Designing a minibinder for a CobQ/CobB/MinD/ParA domain protein

The target is a CobQ/CobB/MinD/ParA nucleotide binding domain-containing protein from Hymenobacteraceae.

Target sequence: MSKVISFATQKGGSGKSTLALVLAVPLATEYGLKIAILDCDYQQSIVKTRQQVDAQSMQVMLEADPNARYPYDVFPMGLKNIFEFIDNPDNDYDLIIIDIPGRADGEDVFNALTGCDAVIVPLVSDYLDRASTAEFMGILEALKKAADKAQIDFQYFGISTKRIAGRREEKEMDDYIDGLGLSRFDSYLSNRLAYTRASTLHSLLTPSFRNYAGGTKDSSDEIRKVCDELVRRLDLPNRKTSAGASAEVEDSTAITSTKTETK

Starting minibinder: EDEEDLDEEEVEEAIEEIFEEAEEKVEEIRKDSDDEDKKLRNREMRRVIFQAAYKIMKILEKAEEEEEDEDDEDDD

Structure prediction before any mutation:
């Protein structure tokens, strides 16, 4: 049965779709995971990235190799419709990522989180957002404790994003979260322009695309550490044996269709 | 304005009813399920717990707003 996760905050904002985009291709290709992304964002940023940015590259790749495939599937759908997909026993994904819209109704967001085995909260050290982020994580911690008491699986983690090395606000945020006993990743993503240029086709770990996006060896190391930690904490398979185009991806057919399987 | 305020006893009763209903639903799911559907059962029970927690949070938020208004008016 697939693991289901979301990247969520109490209020909307950039960074959620970026985090999914940065991690999904590496997880699908280097780590060999079969991944679906449910693009529930009203703007459909991931679907549009595939259709408007990556489609020309994909066409070129198909001309050279008719077996070229996208690394993971993407399905546009409404937030209220995710349960038909995630509860379908015929799905054989390792990981399903729900990209929750930033301006969705709070009850709809909360209901969607019930479908998640884990919730990952992007942490930005902006002084004005610390309290609201910690409040949201406190709710997740309370839900984790209630789930534990009922012997129900549920996890949550903070992950530092847009991190600026040497800034006192970063250590202050770490200390603040740790002092509250809230769970966070040891790994992080720095504030790097390359992460805003992530692709649904090309990996930021592939040297040619990494260099094109403005990434470095250090950005690759950050991504790998986050992926390693994610795989470990979610108990996901790790199939790092033959990275590359052999990853199973059905996203091109899924982008244009409803997610409805035959019934 | 004469709004309907919840007193502390009414708030406590509403919360207890939500908690009891959630516990009953979780037990029904546990009784009706077998080990073959463990992961789907886990998700179903999680939905019950999380939805109850959401309702309780909304009741508490409303009660806190009403207490703040009353305390500002009558401070001895």

Every structure and every effect on binding described here comes from computational prediction, not from measurement.

We begin with R30K/R43M/R47L, which ranks worse than the starting design. The binder's R30, on its first helix, originally hydrogen bonds to the backbone of target A150, while R43 and R47, on the second helix, form salt bridges with target D87. The variant cannot be placed reliably on the target. Methionine and leucine cannot pair with an acid, a plausible cause, though three residues change at once.

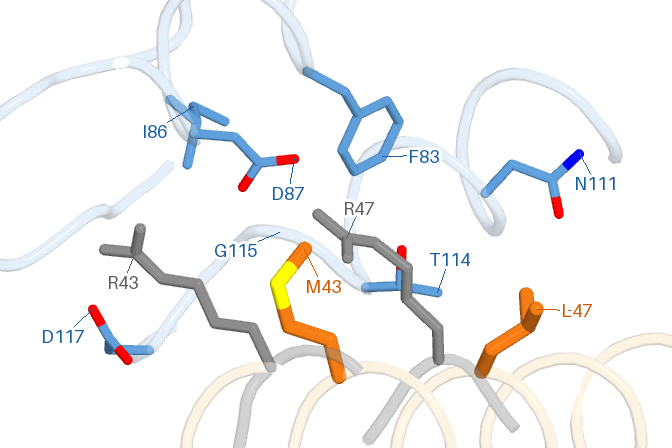
R43M and R47L near target F83, I86, D87 and T114, with old side chains in gray, new ones in orange and target residues in blue. These views use one predicted model apiece and draw its polar contacts as dashes; the discussion ignores those that don't recur across predictions.

With K39I/R46Y/R47A, predicted affinity is lower than at the start, and the binding position is again uncertain. In the starting binder, K39 touches target M1, and R46 pairs with target D117 while hydrogen bonding to the backbone of T114, G115, C116 and D153. A rigid tyrosine may fit that polar site poorly, and alanine gives up the bridge from binder R47 to target D87.

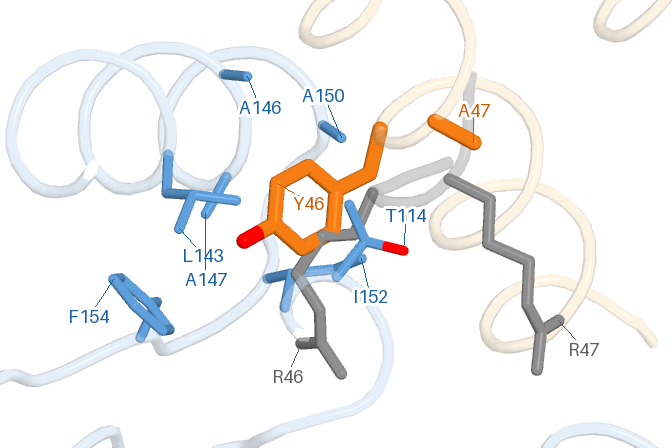
R46Y and R47A near target T114, L143, I152 and F154.

N42F/R47E also underperforms the starting design in silico, with no dependable model of the complex. Phenylalanine cannot reproduce the hydrogen bond from the binder's N42 side chain to the backbone of target D153. Glutamate puts a negative charge where arginine paired with target D87, so repulsion may contribute.

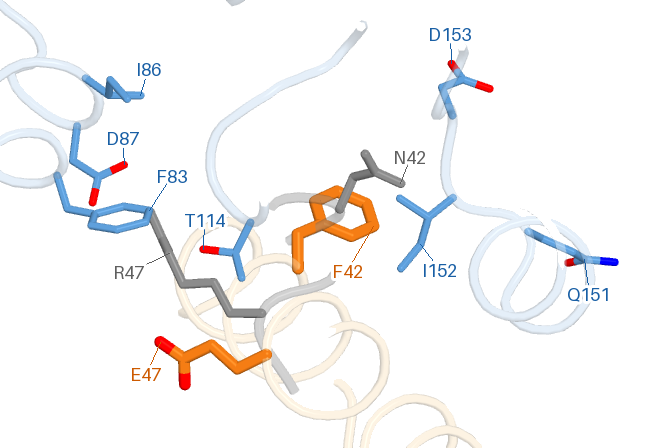
R47E and N42F near target F83, D87, T114 and D153.

For R43N/R46V, predicted affinity falls sharply, and no clear binding position emerges. The original arginines reach target D87 and D117 and the backbone near each. Both replacements are short and uncharged, so the likely problem is losing two polar anchors together.

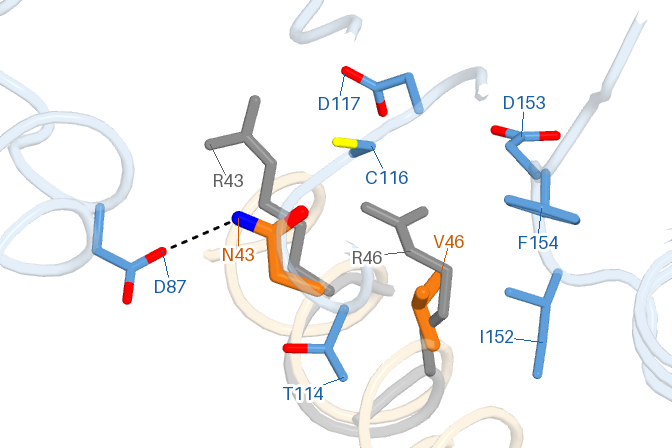
R46V and R43N near target D87, T114, C116 and D117.

A53V/Y54F, farther along the second helix, ranks better than the start. The binder's alanine only grazes target L143, whereas valine settles against it. Tyrosine lies against target E107 and F110, and phenylalanine keeps just the F110 contact. Both mutations plausibly suit this hydrophobic surface, although we cannot divide the credit. This becomes our working design, the one we build on and compare against.

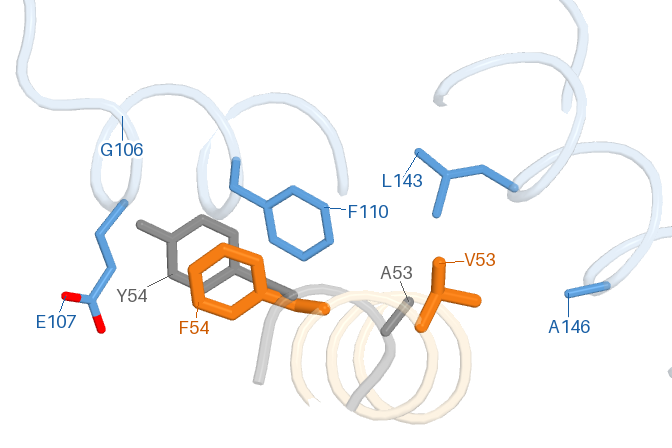
Y54F and A53V near target E107, F110 and L143.

R30G/F50V is strongly disfavored by the calculation. In the working design, F50 sits among target L113, T114, L143 and F154, a largely hydrophobic pocket that valine is probably too small to fill. Glycine removes the binder side chain that reaches the backbone of target A150 and may loosen the first helix. The variant's placement is too uncertain to tell us more.

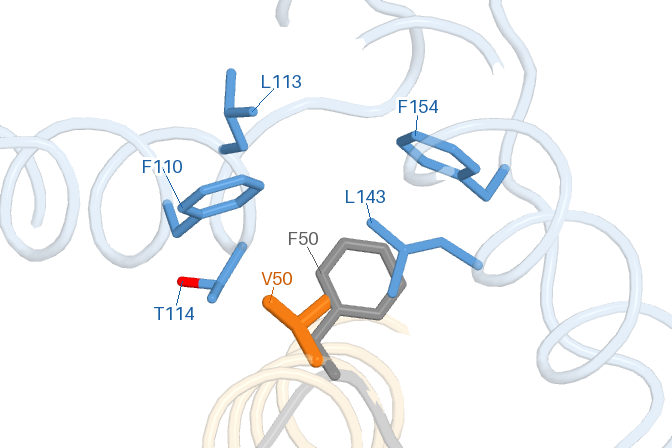
F50V near target F110, L113, T114, L143 and F154.

N42F/R47A/F50I ranks far worse as well, without a trustworthy docking position. The mutations remove side chains that met the backbone of target D153, the side of T114 and the pocket around F154, respectively. Isoleucine is hydrophobic but lacks a broad, flat ring, so shape may matter at binder position 50.

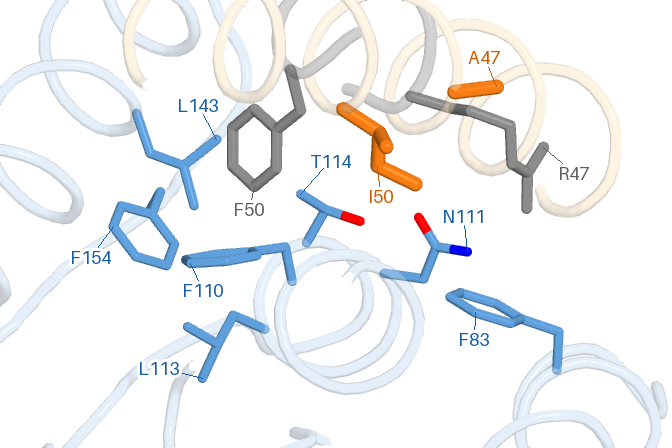
F50I and R47A near target F110, L113, T114, L143 and F154.

Now take L40Q/K58R, which outperforms the working design in silico. The binder's L40 rested against target D87, an awkward partner for leucine, and the glutamine has no lasting contact. Neither lysine nor arginine at position 58 engages the target. Elsewhere, binder F19 gains target A146 and K149, while N42 loses its bond to target D153. The local contacts do not clearly explain the gain. We carry both mutations forward.

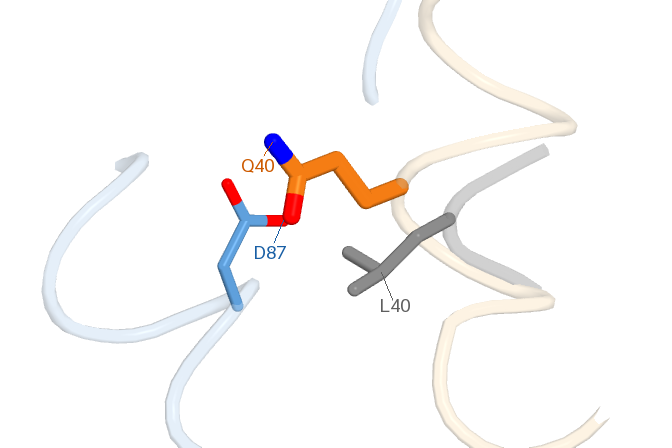
L40Q beside target D87.

Predicted affinity falls with F19W/E23Y/F50V. On the binder's first helix, tryptophan keeps target A146 but loses K149, while tyrosine lies against target K149 and A150, where glutamate only brushed K149. In the pocket, valine still meets target F110, T114 and L143 but no longer reaches L113 or F154. That incomplete filling may outweigh what the tyrosine adds.

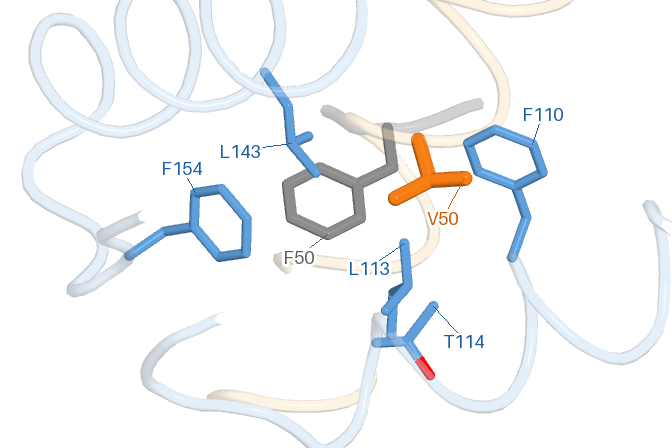
F50V shown with target F110, L113, T114, L143 and F154.

R43N/M45N/R46T ranks far below the working design, and its position on the target is unresolved. It shortens the binder arginines that pair with target D87 and D117, and puts a polar residue in place of the methionine covering target I152. The combined loss of reach, charge and hydrophobic cover could account for the result.

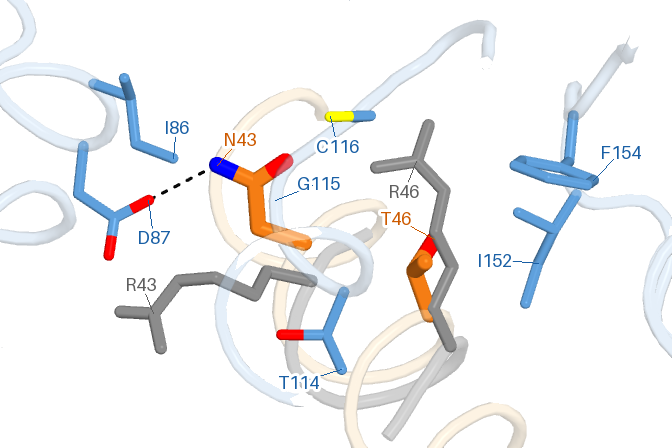
R46T and R43N near target D87, T114, C116 and I152.

With N42H/M45N, predicted affinity is much lower. Binder N42 has no regular partner in the working design, whereas histidine touches target I152 and D153 and bonds to the D153 backbone. Asparagine at position 45 still meets target I152, but a polar amide is a poor match for isoleucine, which makes M45N the likelier cause. Binder F19 and V26 also lose their contacts with target A146 and I152, respectively.

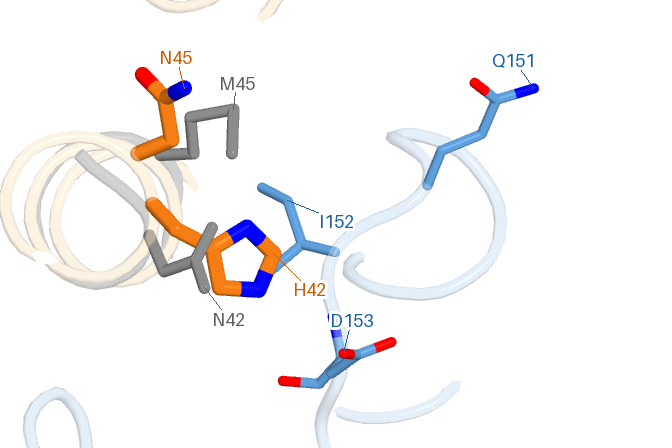
N42H and M45N near target Q151, I152 and D153.

The calculation heavily disfavors F19W/R30F/F50M and offers no reliable placement. Binder F19 normally lies against target A146 and K149, where tryptophan adds bulk. Phenylalanine cannot make the hydrogen bonds from binder R30 to the backbone of target A150 and Q151, and flexible methionine may fill the pocket less well than the F50 ring. Any of these could contribute.

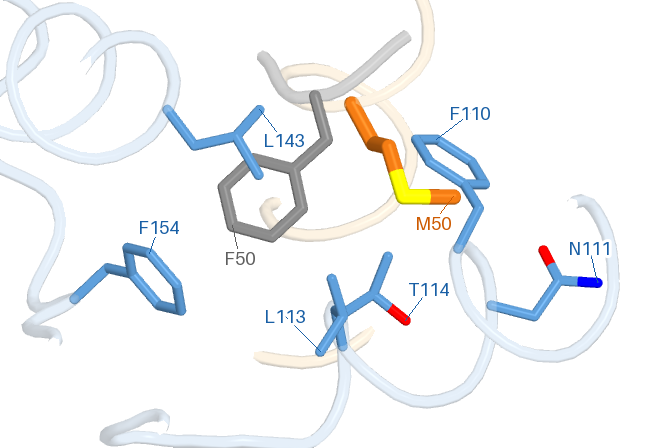
F50M near target F110, L113, T114, L143 and F154, with the variant laid onto the earlier design's pose.

F19L/R43N underperforms the working design in silico. Leucine only skims target A146, where phenylalanine covered both A146 and K149. Asparagine still hydrogen bonds to target D87, but gives up the arginine's salt bridge and its contacts with target F83, T114 and G115. Both replacements seem too small to do the whole job.

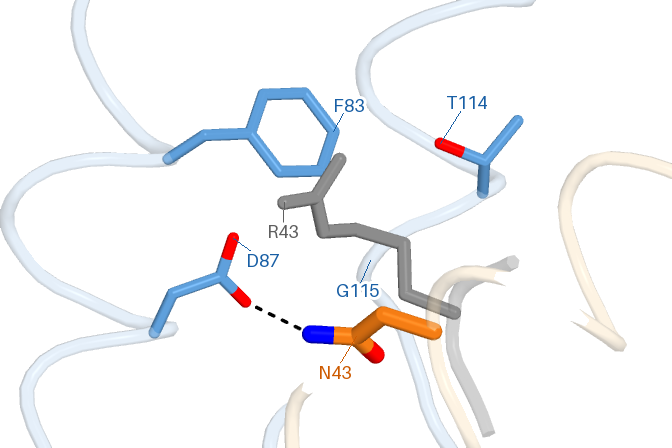
R43N near target F83, D87, T114 and G115.

F19L/R47K/I49R brings a large fall in predicted affinity. The binder's I49 lay against target A146, A150 and I152, and arginine retains only I152. Lysine loses the hold that binder R47 had on target N111 and T114. The whole binder shifts, bringing L19 to target A150 and breaking the backbone bonds made by binder R30. A charge on the nonpolar patch under position 49 may drive that shift.

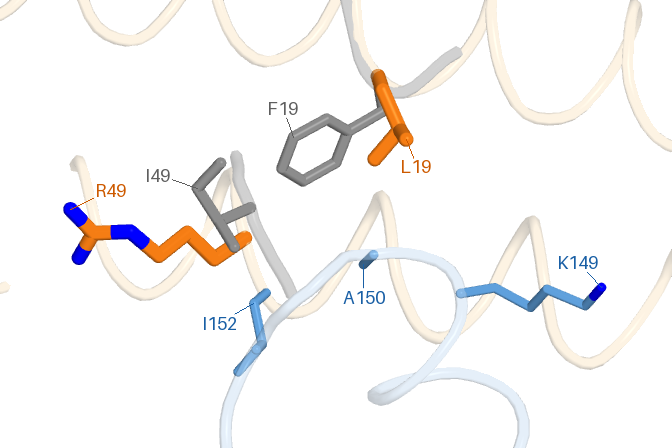
I49R and F19L near target K149, A150 and I152, with the old binder laid onto the new pose.

With D7T/E23L/R46Q, predicted affinity rises. Binder position 7 is in a loop and has no stable target contact before or after. Leucine at position 23 rests on target A150, where glutamate hardly met neighboring K149. Glutamine at position 46 loses the salt bridge to target D117 and the bond to D153, but hydrogen bonds to the backbone of L113, T114 and C116 and touches I152. A neutral amide therefore appears able to serve here, though the gain could also come from the leucine. All three mutations enter the working design.

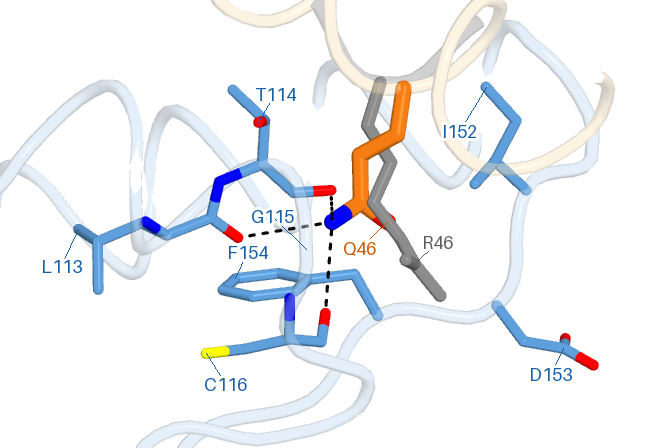
R46Q near target L113, T114, C116, I152 and D153.

S33G/K62R leaves predicted affinity essentially unchanged. Binder position 33 is in the loop between the helices and position 62 is on the second helix. Neither engages the target before or after mutation, which fits the result, and we keep the working design.

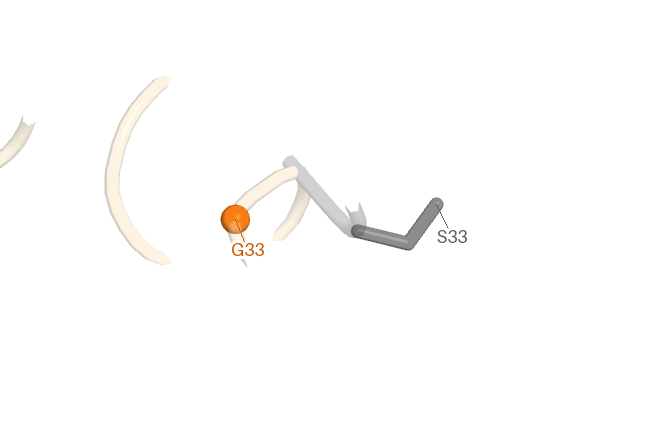
S33G, with no target residue close enough to be drawn.

F19L/R43N/Q51N ranks worse. Leucine loses the contacts of binder F19 with target A146 and K149, and asparagine at position 43 again trades the salt bridge to target D87 for a hydrogen bond. Binder position 51 is marginal either way, grazing target F110 before and N111 and T114 after. The result echoes F19L/R43N and points toward that pair.

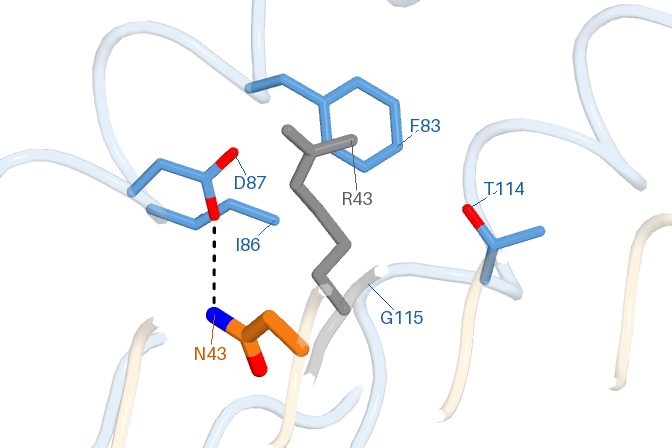
R43N near target F83, I86, D87, T114 and G115.

N42H/Q46T/Q51N ranks about level with the working design and is not adopted. Threonine keeps contact with target T114 but loses the glutamine's backbone bonds. Histidine gains target I152, asparagine sits more closely against target F110, and binder R47 recovers a hydrogen bond to target N111, so gains may offset losses. Histidine's apparent tolerance here also adds to the suspicion that M45N was the trouble in N42H/M45N.

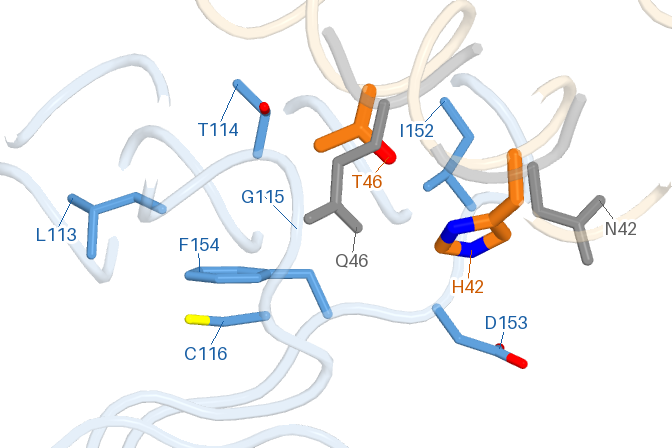
Q46T and N42H near target L113, T114, C116, I152 and D153.

The best design overall is thus D7T/E23L/L40Q/R46Q/A53V/Y54F/K58R. It ranks far better than the start, and its interface is predicted with confidence.

Final sequence: EDEEDLTEEEVEEAIEEIFEEALEKVEEIRKDSDDEDKKQRNREMQRVIFQAVFKIMRILEKAEEEEEDEDDEDDD

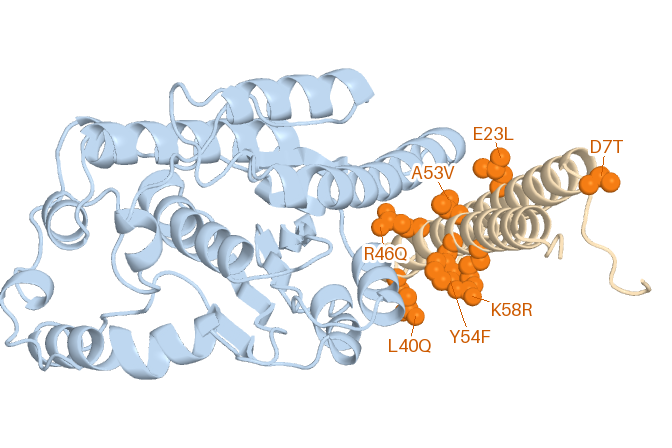
The whole final complex, with the target in pale blue, the binder in pale orange and the side chains that differ from the start as orange spheres.

So what does this target want? The predictions favor a hydrophobic face on the binder's second helix, centered on F50 in the pocket formed by target F110, L113, T114, L143 and F154. Around it, binder V53, F54 and M57 cover target L143, F110 and I139, respectively, while M45 and I49 cover target I152. On the first helix, they favor the F19 ring and a nonpolar L23 against the target surface from A146 to A150.

Among polar contacts, the predictions favor binder R43 paired with target D87 and binder R30 reaching the backbone of target A150 and Q151. Binder position 46 need not be charged: glutamine bonds to the target backbone at L113, T114 and C116, and threonine is tolerated alongside other changes.

The calculation disfavors variants that replace the binder's F50 or F19, remove its arginines at 30, 43 or 47, or put polar or charged side chains at 45 or 49. Since the mutations always came in groups, these preferences are inferences from the pattern across variants.